Engineer: The target is a helix-turn-helix domain-containing protein from Streptococcus: MQDNYTTKGKHLTIDSRRLIERWKKGKSNREIASLLGKDPQTIYTEIKRGTVRKCLGKGRFKEVYSADYAQQSYENNRKRSVKKSRL

The starting binder is an antibody Fv, numbered sequentially along each chain: VH: QVQLVQSGAEVKKPGASVKVSCKASGYTFTEYSIHWVRQAPGQGLEWMGNILPFNGNTNYAEKFKNRVTMTRDTSISTAYMELSRLRSDDTAVYYCARDSLGSGLAYWGQGTLVTVSS VL: DIVMTQSPLSLPVTPGEPASISCRSSQNLLDDEGISFLEWYLQKPGQSPQLLIYKASNRASGVPDRFSGSGSGTDFTLKISRVEAEDVGVYYCFQRYGTVRTFGQGTKVEIK

A model of the two together, with the target as the first chain:
Amino acid sequence: MQDNYTTKGKHLTIDSRRLIERWKKGKSNREIASLLGKDPQTIYTEIKRGTVRKCLGKGRFKEVYSADYAQQSYENNRKRSVKKSRL
Amino acid sequence: QVQLVQSGAEVKKPGASVKVSCKASGYTFTEYSIHWVRQAPGQGLEWMGNILPFNGNTNYAEKFKNRVTMTRDTSISTAYMELSRLRSDDTAVYYCARDSLGSGLAYWGQGTLVTVSS
Amino acid sequence: DIVMTQSPLSLPVTPGEPASISCRSSQNLLDDEGISFLEWYLQKPGQSPQLLIYKASNRASGVPDRFSGSGSGTDFTLKISRVEAEDVGVYYCFQRYGTVRTFGQGTKVEIK
């Protein structure tokens, strides 16, 4: 499921999420979407899914995109979505 | 150290094609887009398009869309720009440039002069 | 395509004095995250272009602090607080808001 990175792919792969993780340090969601050939809303939703609050020490925090967290959150939401469809 | 080294100058006749190479070193080639920019003699800079080597996705300026092809070979960390059906007004220096994490084209090749004359 | 219009196109300067270059875009370059997708480049005689400013106001690594960028949306300015002889060349604004990027026409800065 997560291995489809082609132009026909419906889902972001872990490799694509690792690129997002690196690019988000300096690129906008719009530029990331253009690079990956995705709709901007898809990237916006992905960034929301994968953003975590990281402790920098001494009470400082910053929000960062984590590819591993995003991948796990995506997989968890698919499990939850399948269960809801039976209701 | 990031370097972009381009192929040498070319002389072409109208109607021919040219393929300029851009060999990258000093970074992970697949992770940064490569842009192509040209400059006719005495003129300004003109953006032609870009490619992301990771997946081969391209964006082309409308002016060039029907004549330009941008490709890459990830095994040798090299990007290519091919311009077909050359005309005299395609005479220019052609640059490759790499994107940066902070945004912006921070690294440029040395340029490749392409002369189109009858 | 987004049209980028620079003014002036030719700017003779005296060393030690300030210089200012204007760039206007045909479309708003500001995104939902508050980023203006505007860059400035300098091409010195016989050289490849070099990045000066990104995101409208951020100096690239190694760029002297006499260079500053300002503006947002559609109107942008590059300022040189005290022009030095090595600052001669052609200055370009460049937008990357669109999928298709575009340069301004260039402003030639030269010592008068």
């Amino acid at each position: 499921m997560q291995d489809n990175y082609t132009t026909k792919g419906k889902h972001l792969t872990i490799d694509s999420r690792r690129l997002i993780e690196r690019w988000k340090k300096g690129k906008s969601n719009r530029e990331i979407a253009s690079l990956l050939g995705k709709d901007p809303q898809t990237i916006y939703t992905e960034i929301k899914r994968g953003t975590v609050r990281k402790c920098l020490g001494k009470g400082r925090f910053k929000e960062v995109y984590s590819a591993d967290y995003a991948q796990q959150s995506y997989e968890n939401n698919r499990k939850r979505s399948v269960k809801k469809s039976r209701l | 150290q990031v370097q972009l080294v381009q192929s040498g100058a070319e002389v072409k006749k109208p109607g021919a094609s040219v393929k300029v190479s851009c060999k990258a070193s000093g970074y992970t080639f697949t992770e940064y887009s490569i842009h192509w920019v040209r400059q006719a003699p005495g003129q300004g800079l003109e953006w032609m398009g870009n490619i992301l080597p990771f997946n081969g996705n391209t964006n082309y300026a409308e002016k060039f869309k029907n004549r330009v092809t941008m490709t890459r070979d990830t095994s040798i960390s090299t990007a290519y720009m091919e311009l077909s059906r050359l005309r005299s007004d395609d005479t220019a220096v052609y640059y490759c440039a790499r994107d940066s994490l902070g945004s912006g084209l921070a690294y440029w090749g040395q340029g490749t002069l392409v002369t189109v004359s009858s | 395509d987004i049209v980028m219009t620079q003014s002036p196109l030719s700017l003779p300067v005296t060393p030690g004095e300030p210089a200012s270059i204007s760039c206007r875009s045909s479309q708003n370059l500001l995104d939902d995250e508050g980023i203006s997708f505007l860059e400035w480049y300098l091409q010195k005689p016989g050289q490849s272009p070099q990045l000066l400013i990104y995101k409208a106001s951020n100096r690239a690594s190694g760029v002297p602090d006499r260079f500053s960028g300002s503006g947002s949306g559609t109107d942008f300015t590059l300022k040189i607080s005290r022009v030095e002889a090595e600052d001669v060349g052609v200055y370009y604004c460049f937008q990357r808001y669109g999928t298709v990027r575009t340069f301004g026409q260039g402003t030639k800065v030269e010592i008068k």

How does it sit?

Analyst: Every structure and outcome here is computed, and no affinity is measured. VH E31 forms a salt bridge with target R22, while VH L52, F54 and L101 cover a largely hydrophobic patch including target L19, W23 and L35. VH D99 pairs with target K27, and VL R96 with target E31. Other VL residues meet the target from G26 to R30.

Engineer: What does VH F54->L do?

Analyst: It is predicted to bind worse. The phenylalanine rests against target D15 and L19, and the leucine mutant has no reliable pose. The broad ring may help seat this version of the binder, which remains the running best.

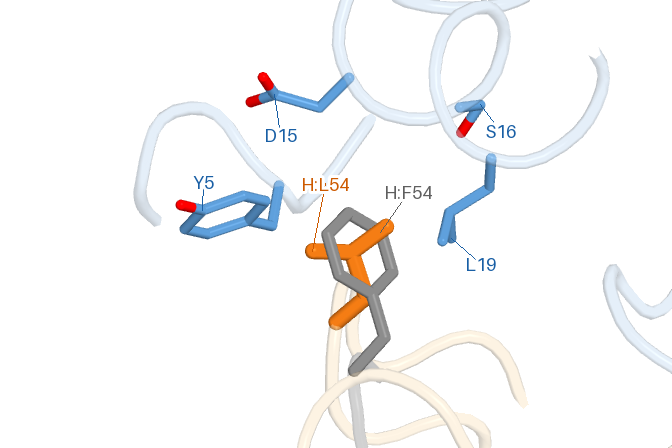
VH F54->L near target Y5, D15, S16 and L19, with the old side chain gray, the new one orange and target residues blue. Throughout, dashed lines are the polar contacts of just the one model drawn; the text counts only contacts that most of the models share.

Engineer: And VH S103->G?

Analyst: Predicted affinity is higher, making this the running best. The serine only grazes target G26 and E31, and glycine makes no lasting contact. Elsewhere, VH F54 reaches target S16 and VH N57 bonds to the backbone of target S34, though VL E33 loses a hydrogen bond to target N29. Glycine's flexibility may let CDR-H3 settle differently.

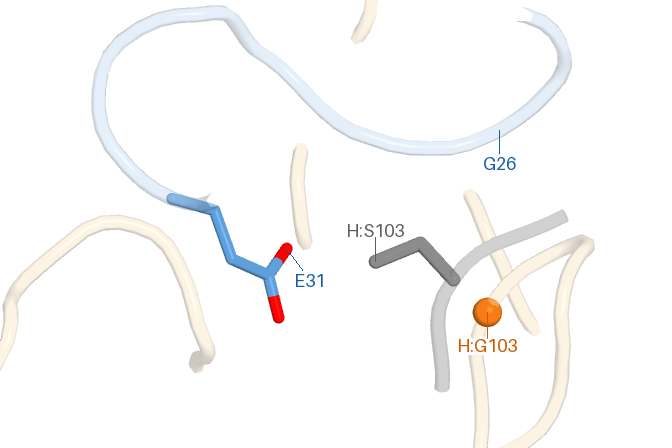
VH S103->G beside target G26 and E31.

Engineer: What about VL F37->I on top of that?

Analyst: The swap is predicted to be advantageous and is carried forward. The ring lies against target S28. Isoleucine makes no stable contact, but VL D31 now meets S28, while VH L52 slips off target L35. Removing the ring may give CDR-L1 room to approach.

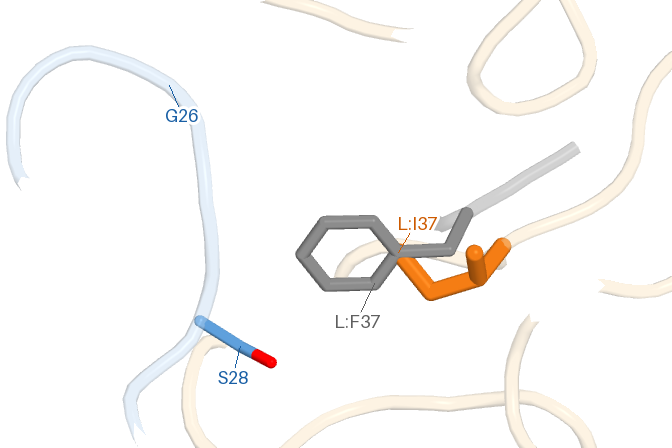
VL F37->I with target G26 and S28.

Engineer: How does VL R96->N fare?

Analyst: It is expected to reduce affinity, so it is dropped. The arginine's salt bridge to target E31 goes, and so does the one from VL R101. That combined loss probably outweighs removing a positive charge near target K27 and a new contact between VH L101 and target G26.

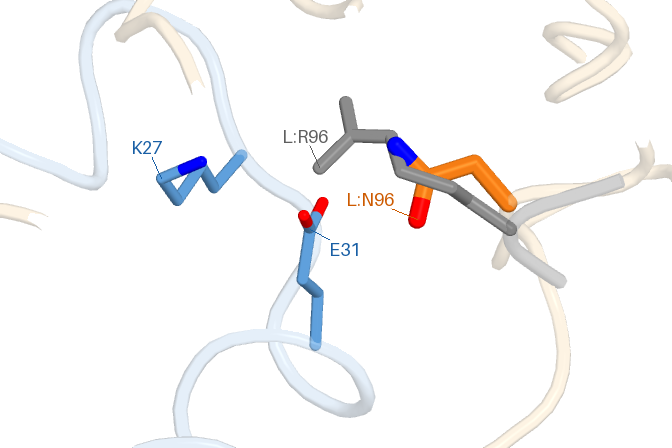
VL R96->N near target K27 and E31.

Engineer: What does VH F54->L do in the present running best?

Analyst: Here it is predicted to be tolerated, without a gain to keep. Leucine holds target D15 and L19 but lets go of S16, and VH L52 picks up target L19. The value of the ring seems to depend on the surrounding design.

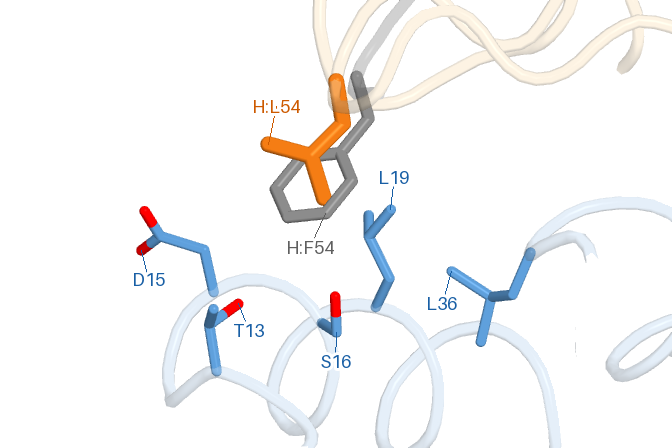
VH F54->L among target T13, D15, S16, L19 and L36.

Engineer: And VH N57->S?

Analyst: Predicted affinity is about the same, and the running best stands. Asparagine bonds to the backbone of target S34 and L35 and sits against L36 and G37. Serine bonds to the G37 backbone instead. New contacts from VH N59 to target S34 and VH L52 to target L35 may compensate.

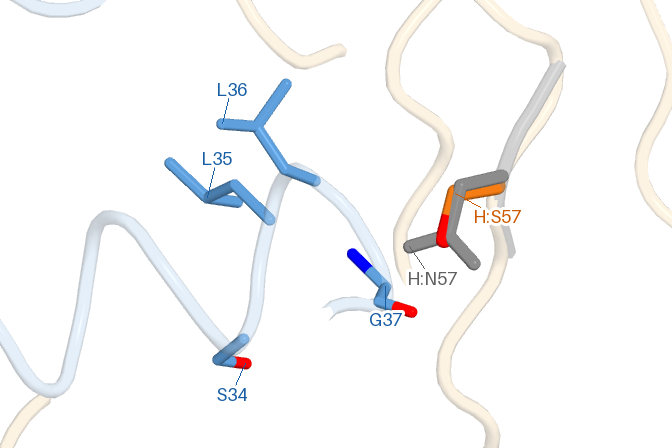
VH N57->S along target S34, L35, L36 and G37.

Engineer: What happens with VH N55->I?

Analyst: It is predicted to be severely damaging and is discarded. The asparagine hydrogen-bonds to the backbone of target L36, at the end of a helix. Isoleucine's side chain cannot do that, which may be why no dependable pose emerges.

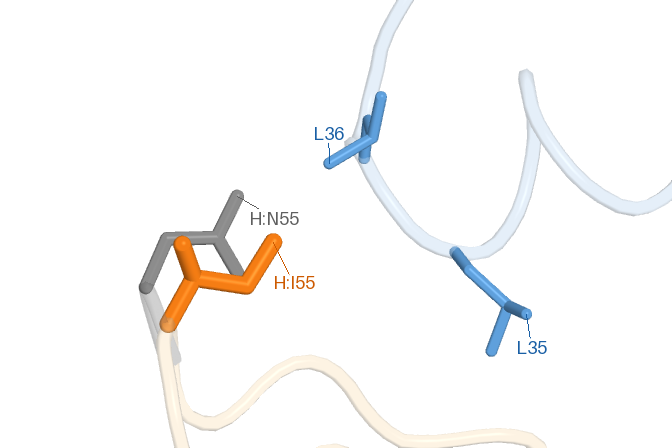
VH N55->I next to target L35 and L36.

Engineer: How about VL R101->N?

Analyst: It is expected to leave affinity much as it is, so nothing changes. This arginine's salt bridge to target E31 disappears, and VH L52 regains target L35. VL R96 still pairs with that glutamate, which may be enough.

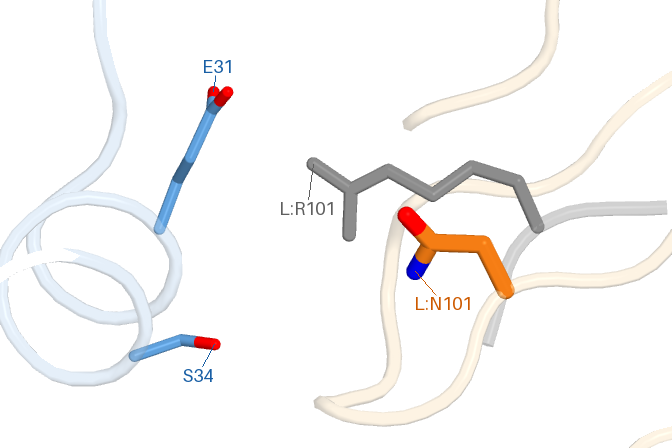
VL R101->N with target E31 and S34.

Engineer: And VH E31->Q?

Analyst: The mutant is predicted to bind about as well and is not adopted. Glutamine replaces the salt bridge to target R22 with a hydrogen bond and packing, while keeping the contact with target L19 and the backbone bond to W23. A neutral polar partner apparently serves R22 too.

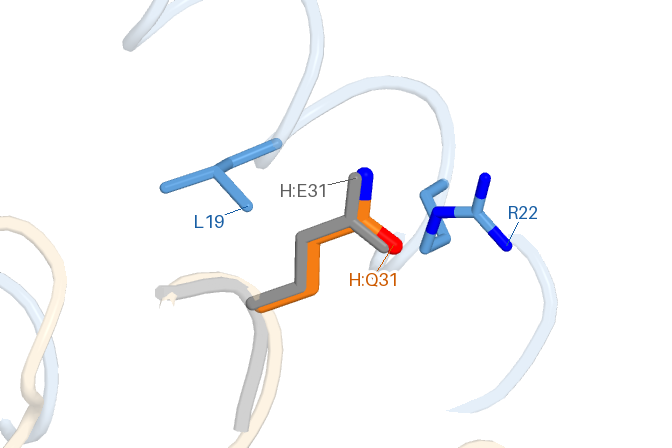
VH E31->Q facing target L19 and R22.

Engineer: What comes of VH G102->L?

Analyst: Predicted affinity hardly moves, and the glycine stays. It only brushes target G26, and leucine just skims K25 and G26, with VH N59 gaining a bond to target S34. The added bulk seems to find nothing to fill.

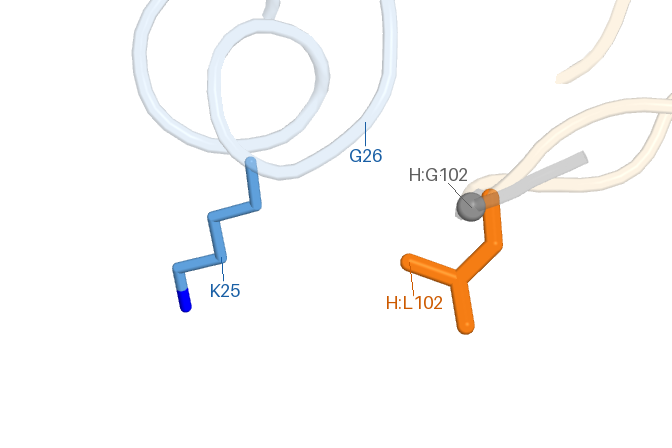
VH G102->L by target K25 and G26.

Engineer: What about VH L52->E?

Analyst: Predicted affinity is far lower, and the swap is rejected. Leucine nestles against target W23 and L36, whereas the glutamate mutant cannot be placed with confidence. Burying a charge against those hydrophobic side chains is likely to be costly.

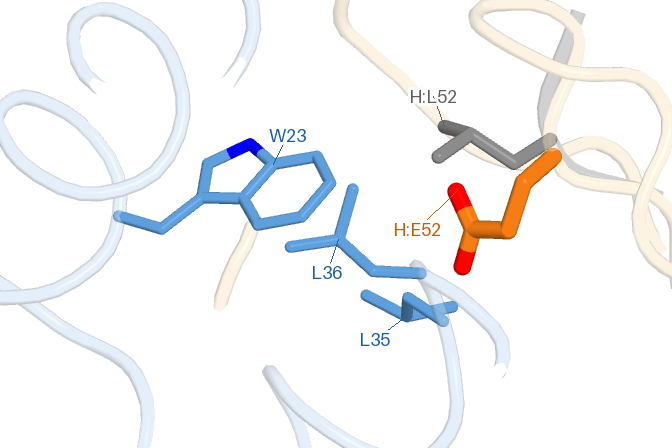
VH L52->E, laid onto the earlier design's pose, with target W23, L35 and L36.

Engineer: And VH S100->W?

Analyst: It is predicted to be tolerated but does not displace the running best. Both residues bond to target K27 through their backbone, which probably explains why the side chain matters little. VH L52 adds packing against target L35, and VL R96 against target E31.

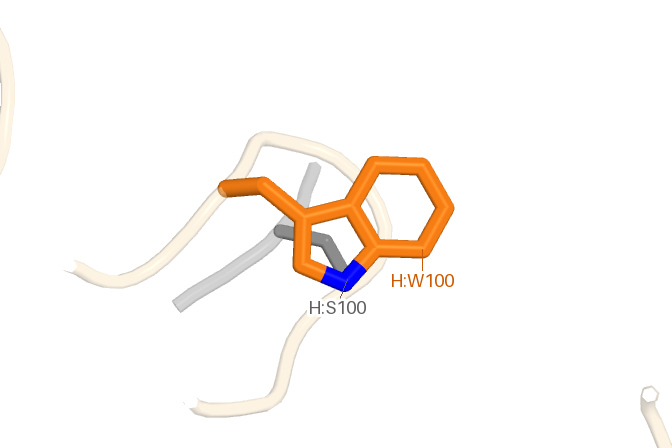
VH S100->W, with no target residue close enough to be drawn.

Engineer: How does VL R96->L compare?

Analyst: No clear change in affinity is predicted, so arginine stays. Leucine gives up the salt bridge and only grazes target E31. Unlike in the asparagine mutant, VL R101 keeps its own bridge. It also bonds to target S34, as does VH N59, and VH L52 meets target L35. Either arginine may be dispensable while the other holds on.

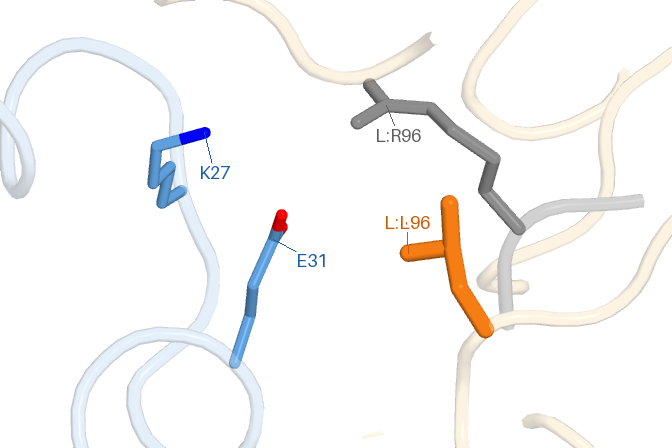
VL R96->L near target K27 and E31.

Engineer: What does VH N57->P do?

Analyst: It is predicted to bind worse and is set aside. Proline still touches target L36 but makes no hydrogen bond to the target backbone, and VH N55 loses its bond to L36 as well. Serine retains a backbone bond here, so proline's lack of a donor and its rigid ring are plausible causes. New contacts from VH N59 and VL R96 do not make up the loss.

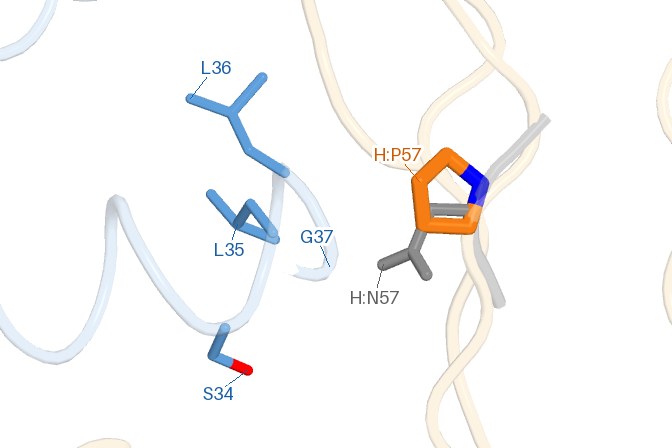
VH N57->P along target S34, L35, L36 and G37.

Engineer: And VH N55->K?

Analyst: The swap is expected to reduce affinity sharply, so it is not kept. As with isoleucine, there is no trustworthy pose. Lysine can donate hydrogen bonds, so the link to the target L36 backbone may require asparagine's short reach and shape.

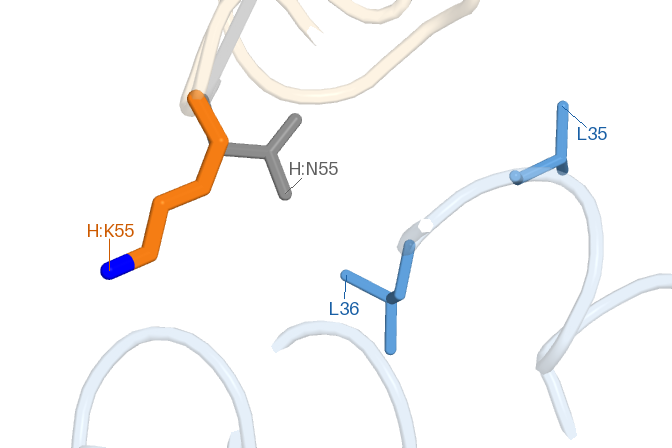
VH N55->K, laid onto the earlier design's pose, with target L35 and L36.

Engineer: What about VL Y97->L?

Analyst: It is predicted to be neutral, leaving the running best in place. Tyrosine lies against target R30, which leucine scarcely reaches. That contact may be minor, or offset as VH L52 gains target L35 and VH N59 bonds to target S34.

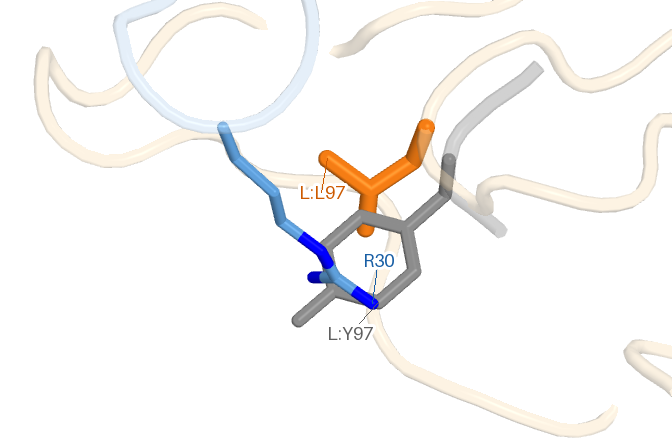
VL Y97->L beside target R30.

Engineer: How does VH G102->R fare?

Analyst: Predicted affinity is similar, and glycine again stays. Arginine trades a faint touch on target G26 for a hydrogen bond to the K25 backbone. That bond is probably too exposed to add much.

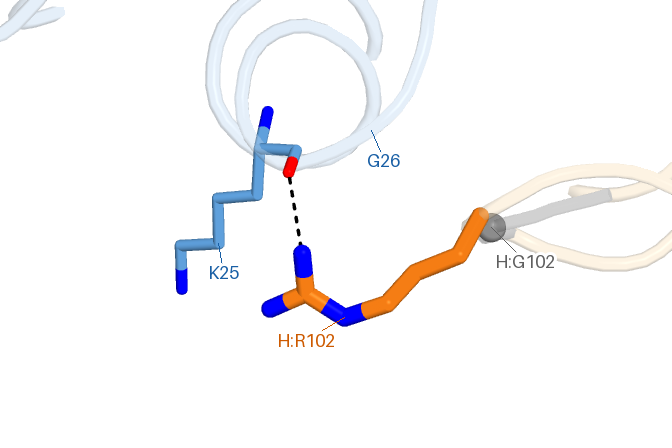
VH G102->R by target K25 and G26.

Engineer: And VH G104->A?

Analyst: This is expected to enhance affinity and becomes the running best. Neither residue holds a contact with the target. VH L52 regains target L35, and VL R96 no longer sits close to the like charge of target K27. Alanine may steady CDR-H3, though the contacts do not establish how.

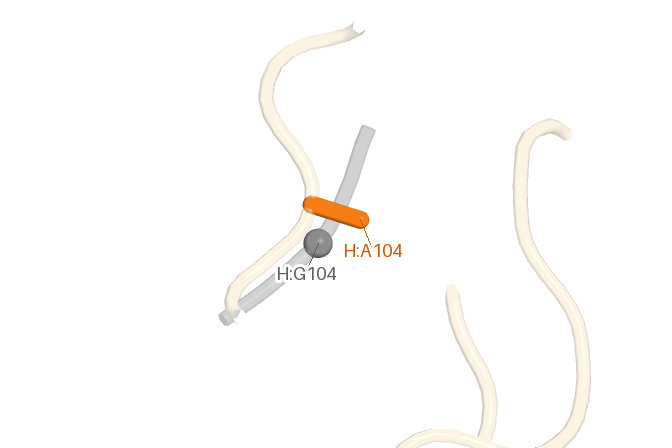
VH G104->A, with no target residue near enough to be drawn.

Engineer: Which design is best overall?

Analyst: The one carrying VH S103->G + VH G104->A + VL F37->I. It is predicted to bind far better than the start, with a moderately confident interface. Its sequence is: VH: QVQLVQSGAEVKKPGASVKVSCKASGYTFTEYSIHWVRQAPGQGLEWMGNILPFNGNTNYAEKFKNRVTMTRDTSISTAYMELSRLRSDDTAVYYCARDSLGGALAYWGQGTLVTVSS VL: DIVMTQSPLSLPVTPGEPASISCRSSQNLLDDEGISILEWYLQKPGQSPQLLIYKASNRASGVPDRFSGSGSGTDFTLKISRVEAEDVGVYYCFQRYGTVRTFGQGTKVEIK

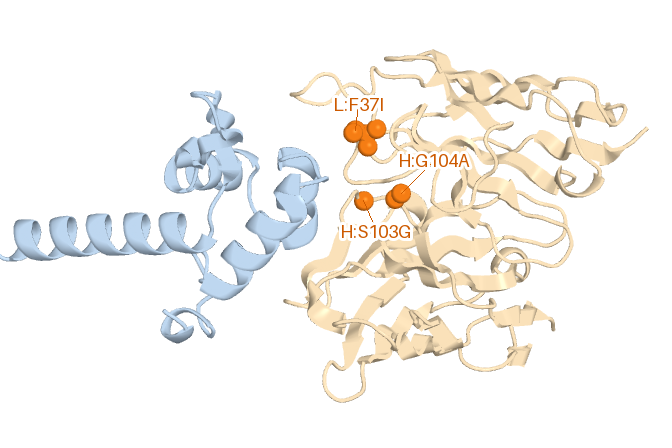
The whole final complex, with the target pale blue, the binder pale orange and side chains that differ from the start as orange spheres.

Engineer: So what does this target want from a binder?

Analyst: The predictions favor a close fit by CDR-H2. That means a hydrophobic VH L52 against target W23, L35 and L36, asparagine at VH 55 for the L36 backbone, and a small hydrogen-bonding residue at VH 57. Against target D15 and L19, phenylalanine at VH 54 is safer than leucine.

They also favor glutamate or glutamine at VH 31 for target R22, and at least one arginine, at VL 96 or 101, bridging to target E31. VH D99 pairs with target K27 throughout the best designs, though no swap tests it. The predicted gains come from residues that hold no direct contact and probably help the loops settle: glycine at VH 103, alanine at VH 104 and isoleucine at VL 37.

Extra bulk at VH 100 or 102 brings no predicted benefit. The things to avoid are a negative charge at VH 52, a branched or long replacement at VH 55, proline at VH 57, and leaving target E31 without a positive partner.